Replacements in a minibinder against ribosome-binding factor A

The target was ribosome-binding factor A from Chloroflexota.

Target sequence: MVTRRQKRVSELIRQEIGDLLERKVADPRLHLVTVTEVEISPDLRHARVYVSLIGSQEERQRALESLRHATGFFRHELASRLTLRYVPDLTFYLDDSLERGERIGRLLEEIQRARAQPPESGSQGGNE

Starting binder sequence: HSSPSGLSEEEIESYLKAIRAAFEQLKKDVREGKVSKRGAIHFGKIIRRNVRTILRFSPDNEEGRELLREVEEFLREVEAQ

A model of the two together, with the target as the first chain:
């Protein structure tokens, strides 16, 4: 269960990192990165930042490495934008939502042919 | 120095090809009922942002401009349903 405060802080972090990627990062390849979701721990000390990049696997991996090396920059900028006593530690992950959506669609077709179990978690995202 | 402002022409072409492929797949998934309205809007907005970013680095890129028009039209149609 995610608290109201966790949801609010997660959304703030998502918005602020998105703005930093668009306006302040020096590496032009990071401008192509989209923050799709932020999950913050209950104690607000750790944030998982999910990012999307449409590109080759090499380009995605390079972007992830660049974000990882820029963690200090993001934490420094967040310090001036958030009202928390300590800025959370950031860990970046690639979001494969587009690939996951394709996979879920393929699973639905297989289920319909086999008359098997209901859709996985995709029905939650896909039907909303 | 062919690309002092950031992205090389080769990089721009590579990104646009990938973005175009993702958009064509999204359109196919919508036609086949494999993606919800909410999902189509979500992924369409990601694609649109990426095209806009490419156009910031290469404003006169014809494929980028055409792709942007197509994605914006797609989003208008999906959101109107």
């Amino acid at each position: 269960m995610v608290t109201r405060r966790q949801k609010r802080v997660s959304e703030l972090i998502r918005q602020e990192i998105g703005d930093l990627l668009e306006r302040k990062v020096a590496d032009p390849r990071l401008h192509l990165v989209t923050v799709t979701e932020v999950e913050i721990s209950p104690d607000l000390r750790h944030a998982r930042v999910y990012v999307s990049l449409i590109g080759s696997q090499e380009e995605r991996q390079r972007a992830l490495e660049s974000l990882r090396h820029a963690t200090g920059f993001f934490r420094h900028e967040l310090a001036s934008r958030l009202t928390l006593r300590y800025v959370p530690d950031l860990t970046f992950y690639l979001d494969d939502s587009l690939e996951r959506g394709e996979r879920i669609g393929r699973l639905l077709e297989e289920i319909q042919r086999a008359r098997a179990q209901p859709p996985e978690s995709g029905s939650q995202g896909g039907n909303e | 120095h062919s690309s002092p402002s950031g992205l090389s022409e080769e990089e721009i072409e590579s990104y646009l090809k990938a973005i175009r492929a993702a958009f064509e797949q999204l359109k196919k998934d919508v036609r086949e009922g494999k993606v919800s309205k909410r999902g189509a809007i979500h992924f369409g907005k990601i694609i649109r942002r990426n095209v806009r970013t490419i156009l910031r680095f290469s404003p006169d890129n014809e494929e980028g401009r055409e792709l942007l028009r197509e994605v914006e039209e797609f989003l208008r149609e999906v959101e109107a349903q």

All structures and binding effects described here were computed rather than measured, and may be mistaken.

The first candidate, I19→F/K34→H/F43→V/R49→Y, was predicted to bind far more weakly than the starting design, which remained the current lead. Originally, I19 in binder helix 1 lay against target I54, and loop residue K34 had no persistent partner. In helix 2, F43 covered target S97 and L98, while R49 hydrogen-bonded to target T34 and the backbone of H31 and V33. The candidate could not be placed reliably, although tyrosine seemed a poor substitute for arginine's flexible, charged hydrogen-bond donor.

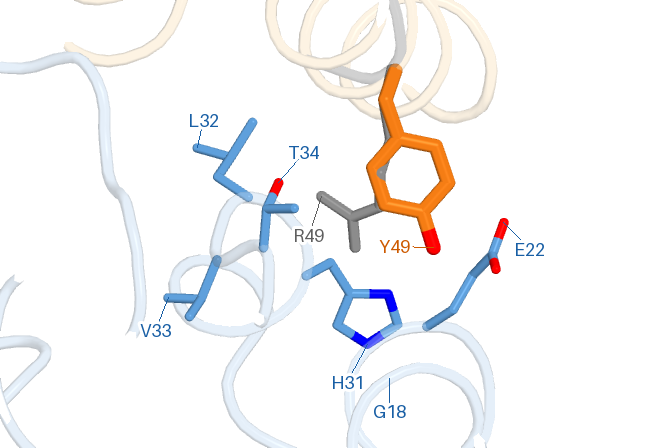
R49→Y near target H31, V33 and T34, with the candidate laid onto the earlier pose (old side chain gray, new orange, target residues blue). Dashes in these pictures mark polar contacts in a single prediction; a bond that most other predictions lack is treated as absent in the text.

V35→Q/T53→V came out ahead in the prediction and became the current lead. Binder loop position 35 had no lasting contact before or after, while position 53 in helix 2 stayed against target H31 and L32. Exchanging threonine's hydroxyl for a methyl plausibly suited this largely nonpolar patch, but the pose shifted and neither replacement was tested alone.

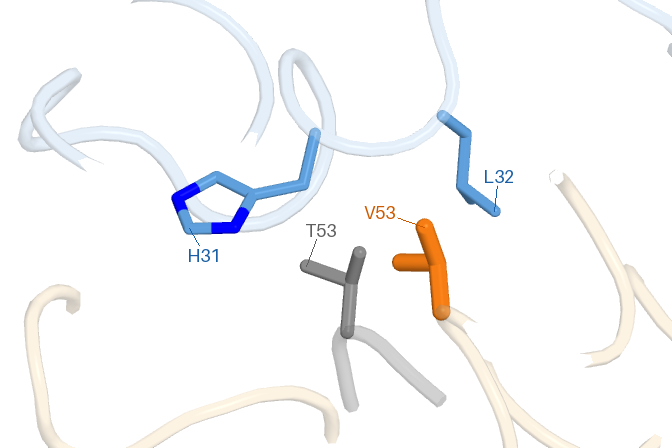
T53→V beside target H31 and L32.

S2→P/D29→A/F43→L/F74→L was computed to be strongly unfavorable and was discarded. Binder loop position 2 lost a faint contact with target R29, and helical positions 29 and 74 stayed uninvolved. L43 retained target L98 but lost S97. In the shifted pose, binder Y15 met target L53, while binder E32 approached target E109. The smaller side chain at 43 and repulsion between the glutamates may both have contributed.

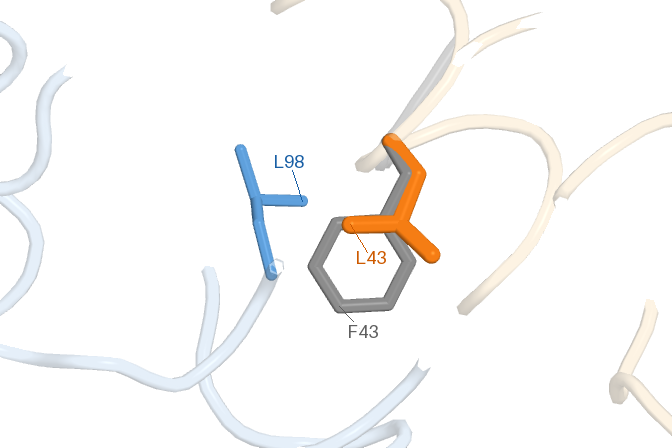
F43→L beside target L98, with the old binder laid onto the new pose.

I19→N was predicted to bind more weakly than the current lead. Asparagine still touched target I54, but offered a polar amide to a hydrocarbon side chain, a likely mismatch. The pose moved: binder S14 gained a hydrogen bond to target E59, while binder F43 lost target S97 and binder R49 lost its bond to the target V33 backbone. Isoleucine was retained.

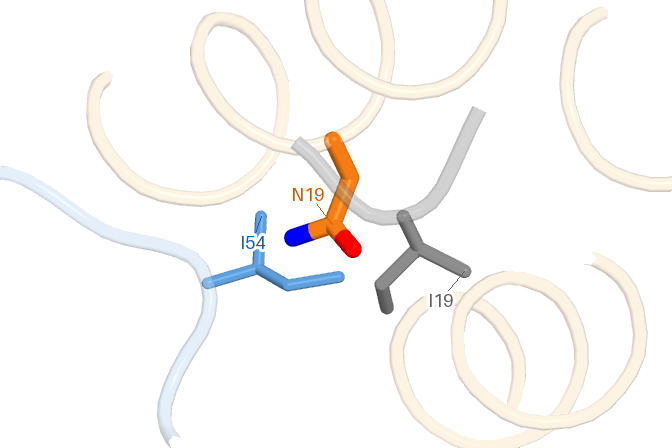
I19→N beside target I54.

With Y15→F/R49→L, the prediction fell far behind, and the pair was dropped. Y15 in binder helix 1 had rested against target R29, L32 and E59. Phenylalanine removed its hydroxyl, and the leucine side chain at 49 could form none of arginine's hydrogen bonds. No dependable pose emerged, and the two effects could not be separated.

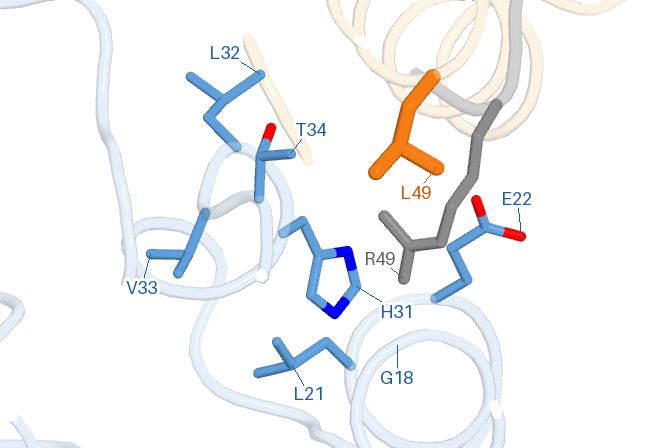
R49→L near target H31, V33 and T34.

Q25→K was computed to be favorable and became the current lead. In binder helix 1, glutamine had only grazed target G101, whereas lysine lightly touched both E99 and G101 in a shifted pose. A positive charge near acidic E99 may have helped, though no salt bridge was seen.

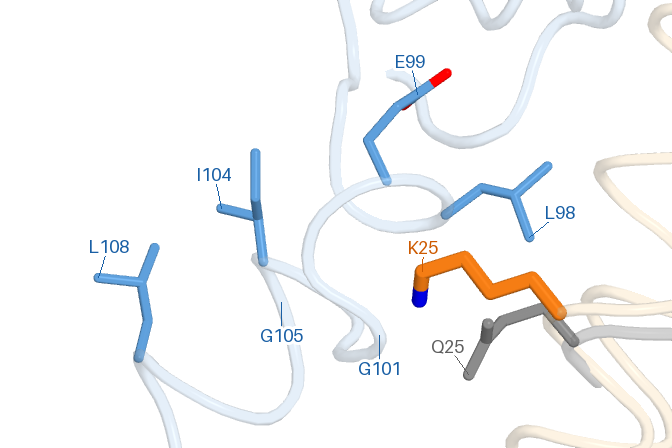
Q25→K near target E99 and G101.

F43→Y/V53→L was predicted to bind much more weakly and was not kept. Both replacements enlarged helix 2 side chains, adding a hydroxyl to the ring facing target S97 and L98, and a carbon to the residue facing target H31 and L32. Crowding was possible at either site, but no trustworthy pose was available to show it.

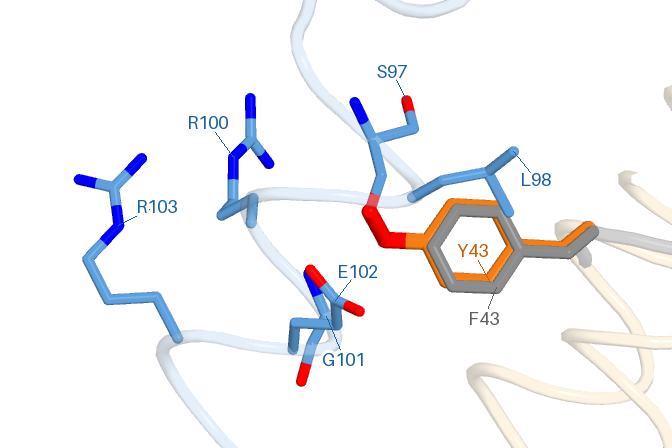
F43→Y near target S97 and L98.

A18→Q/F43→I/I46→Q/F57→V came out far behind in the prediction and was set aside. A18 in binder helix 1 had skimmed target I54 and G55. Along helix 2, F43 had met target S97 and L98, I46 target T34, and F57 target P28. The candidate's placement was uncertain; removing two aromatic rings while adding two polar amides probably eroded its nonpolar binding face.

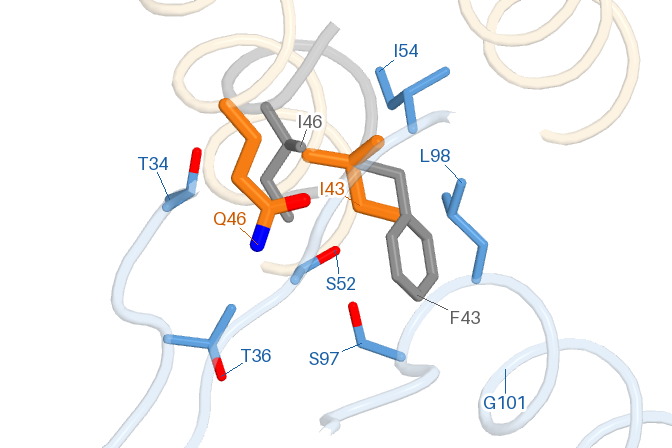
I46→Q and F43→I near target T34, S52, S97 and L98.

S5→T/L7→I/K25→R/F57→L was computed to be unfavorable, leaving the current lead in place. In the binder's N-terminal loop, position 5 still brushed target P28, and I7 kept P28 but lost R29. L57 only skimmed target P28 and H31. R25 gained a hydrogen bond to the target L98 backbone, while binder R56 lost one to the target E22 backbone. Looser packing around P28 and R29 may have outweighed the new bond.

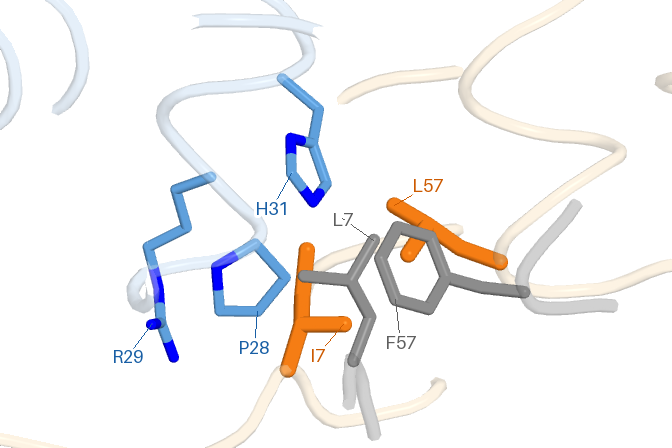
L7→I and F57→L around target P28, R29 and H31.

For S36→F/R49→Q, much weaker binding was predicted, and neither replacement was adopted. Binder loop position 36 gained only a glancing contact with target R103. Q49 merely brushed target E22, and the hydrogen bonds to target H31, V33 and T34 disappeared. Shorter and neutral, glutamine apparently could not stand in for arginine.

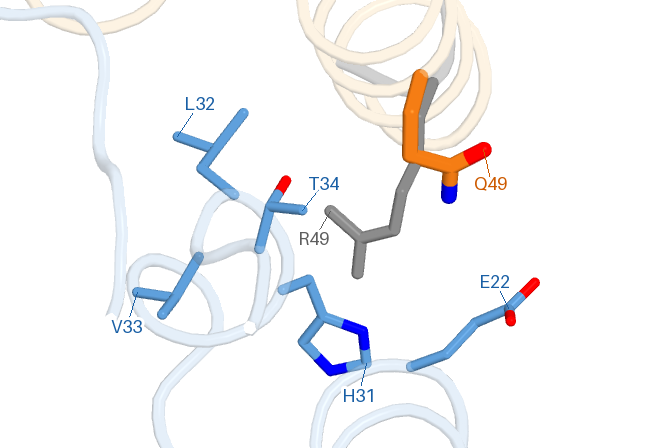
R49→Q near target E22, H31, V33 and T34.

S14→D/A22→E was computed to be strongly unfavorable and was abandoned. Both sites lay in binder helix 1. D14 lost serine's light contact with target E59, and binder E22 stayed against target I54 as the pose shifted. One new carboxylate thus replaced a neighbor of an acidic residue and the other met a hydrophobic one; either could have been costly.

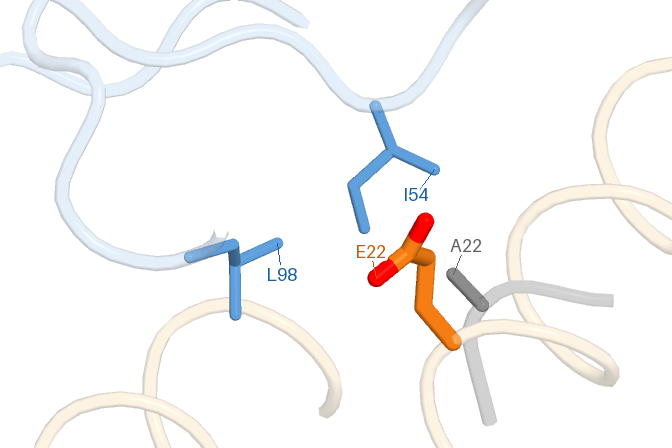
A22→E near target I54 and L98.

Q35→I/H42→E/F43→L/R49→K came out behind in the prediction and was not carried forward. In the current lead, binder Q35 hydrogen-bonded to the target G101 backbone, and H42 in helix 2 rested on target T36. Both contacts vanished, and L43 only grazed target L98. K49 kept the backbone bonds to target H31 and V33 but missed T34, and binder N50 left target I54. The losses were too widespread to blame on one replacement.

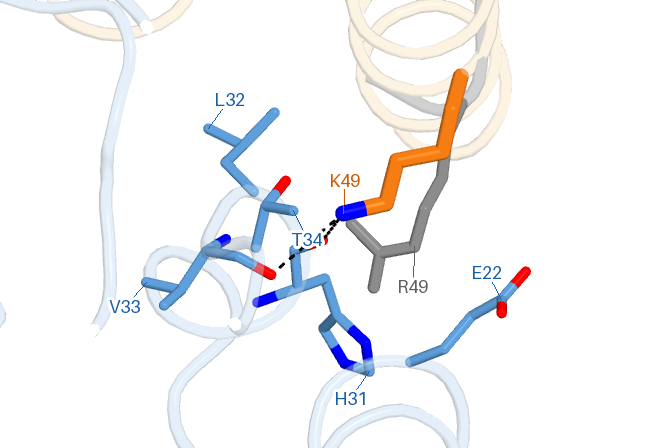
R49→K beside target H31, V33 and T34.

The related Q35→V/H42→Q/F43→M/R49→K was predicted to bind more weakly than the current lead, which was retained. Target G101 and T36 again lost these partners, and methionine reached target L98 but not S97. Binder K49 and N50 behaved as in the preceding candidate. Lysine thus appeared able to satisfy the target backbone, while neither leucine nor methionine matched the coverage of the F43 ring.

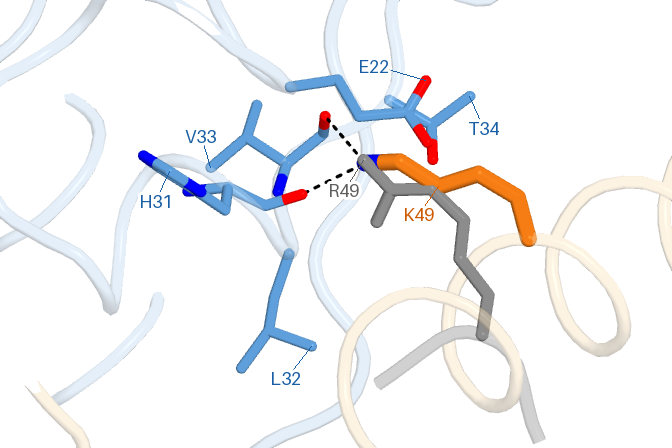
R49→K near target E22, H31, V33 and T34.

G6→S/A18→M/F43→M/R56→Q fell far behind in the prediction and was dropped. In a shifted pose, binder loop residue S6 brushed target P28 but no longer R29, and M18 settled against target G55. M43 had no stable contact. Q56 in helix 2 lost arginine's salt bridge and backbone bond to target E22, along with its hydrogen bond to target H31. Losing contact at both 43 and 56 offered a plausible explanation.

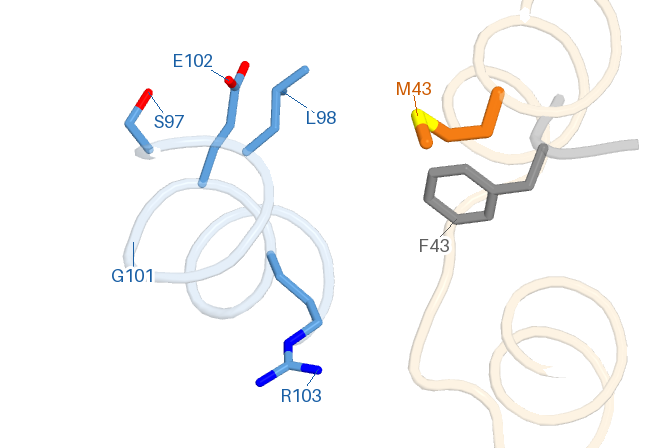
F43→M near target S97 and L98.

E11→P/Y15→L/H42→W/R56→V was predicted to bind far more weakly and was discarded. E11 in binder helix 1 had formed a salt bridge with target R29, and proline both removed that charge and risked distorting the helix. The other replacements removed the ring against target R29 and L32, added bulk near target T36, and eliminated the polar partner of target E22 and H31. With no reliable pose, the cause stayed unresolved.

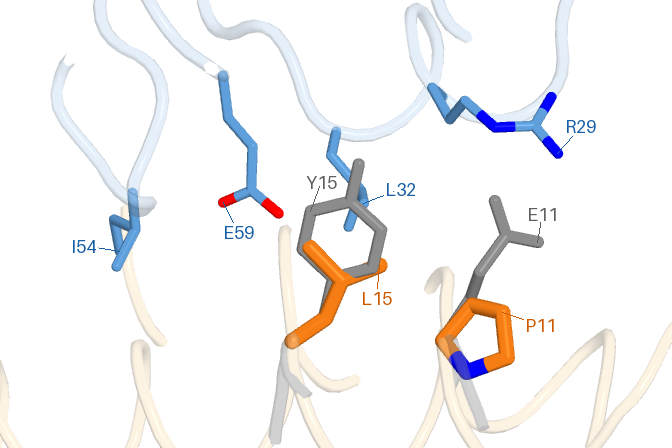
Y15→L and E11→P near target R29, L32 and E59, with the candidate laid onto the earlier pose.

S5→N/G6→T/A21→Q/R49→K was predicted to bind more tightly and became the current lead. Binder N5 brushed target A26 as well as P28, T6 made a backbone hydrogen bond with target R29, and position 21 in helix 1 remained uninvolved. This time K49 bonded to target T34 as well as the H31 and V33 backbone. Binder S14 gained a hydrogen bond to target E59, and binder Y15 and A18 closed onto target G55 and I54, respectively. These gains may have offset the loss of binder N50 from target I54 and of binder R56 from target E22, though no replacement could be credited individually.

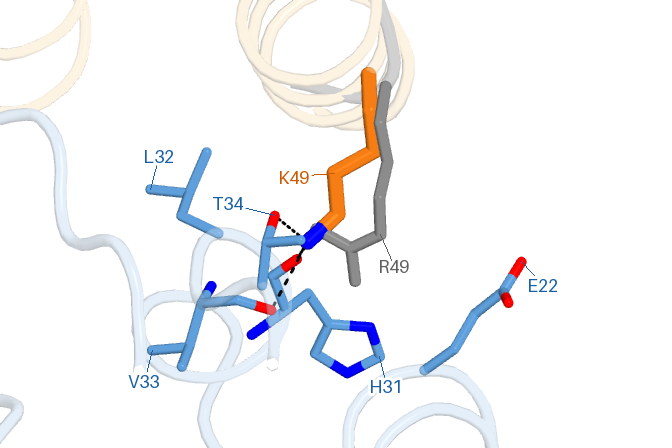
R49→K with target H31, L32, V33 and T34.

H42→Y was computed to be unfavorable, so histidine stayed. It had lightly touched target T36, whereas tyrosine leaned on target I104, and binder I46 lost its contact with target S52. The larger ring may have gained its new partner at the expense of neighboring packing.

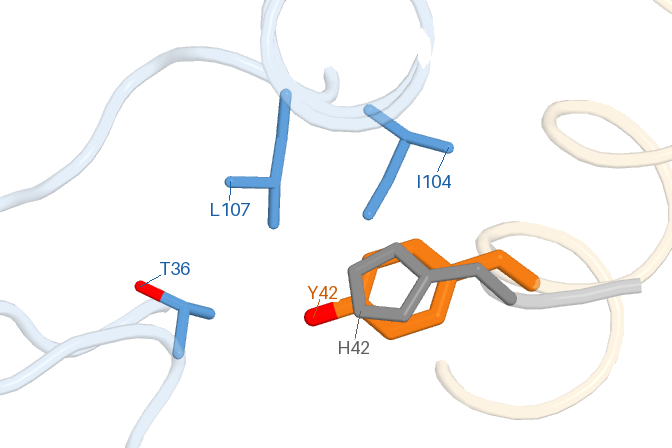
H42→Y near target T36, I104 and L107.

The best design overall carried S5→N/G6→T/A21→Q/Q25→K/V35→Q/R49→K/T53→V. It was predicted to bind far more tightly than the starting design, with a confidently modelled interface.

Final binder sequence: HSSPNTLSEEEIESYLKAIRQAFEKLKKDVREGKQSKRGAIHFGKIIRKNVRVILRFSPDNEEGRELLREVEEFLREVEAQ

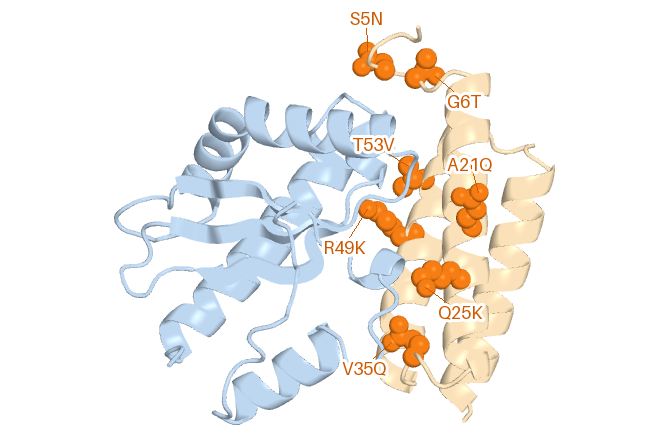
The final complex, with the target pale blue, the binder pale orange and side chains differing from the start as orange spheres.

Overall, the predictions favored a largely nonpolar binder face: L7 and F57 against target P28, Y15, V53 and I54 around target L32, A18 and I19 against target I54, I46 on target T34 and S52, and F43 on target S97 and L98. They also favored a long, positively charged donor at binder position 49, arginine or lysine, for target T34 and the H31 and V33 backbone, and lysine at binder position 25 near target E99. Binder T6, E11, S14 and R56 supplied further polar contacts with target R29, R62, E59 and H31.

Single replacements argued against asparagine at binder position 19 and tyrosine at 42. Less directly, since other replacements accompanied them, the predictions disfavored neutral residues at 49, acidic residues at 14 or 22, smaller side chains at 57, and every tested substitute for F43.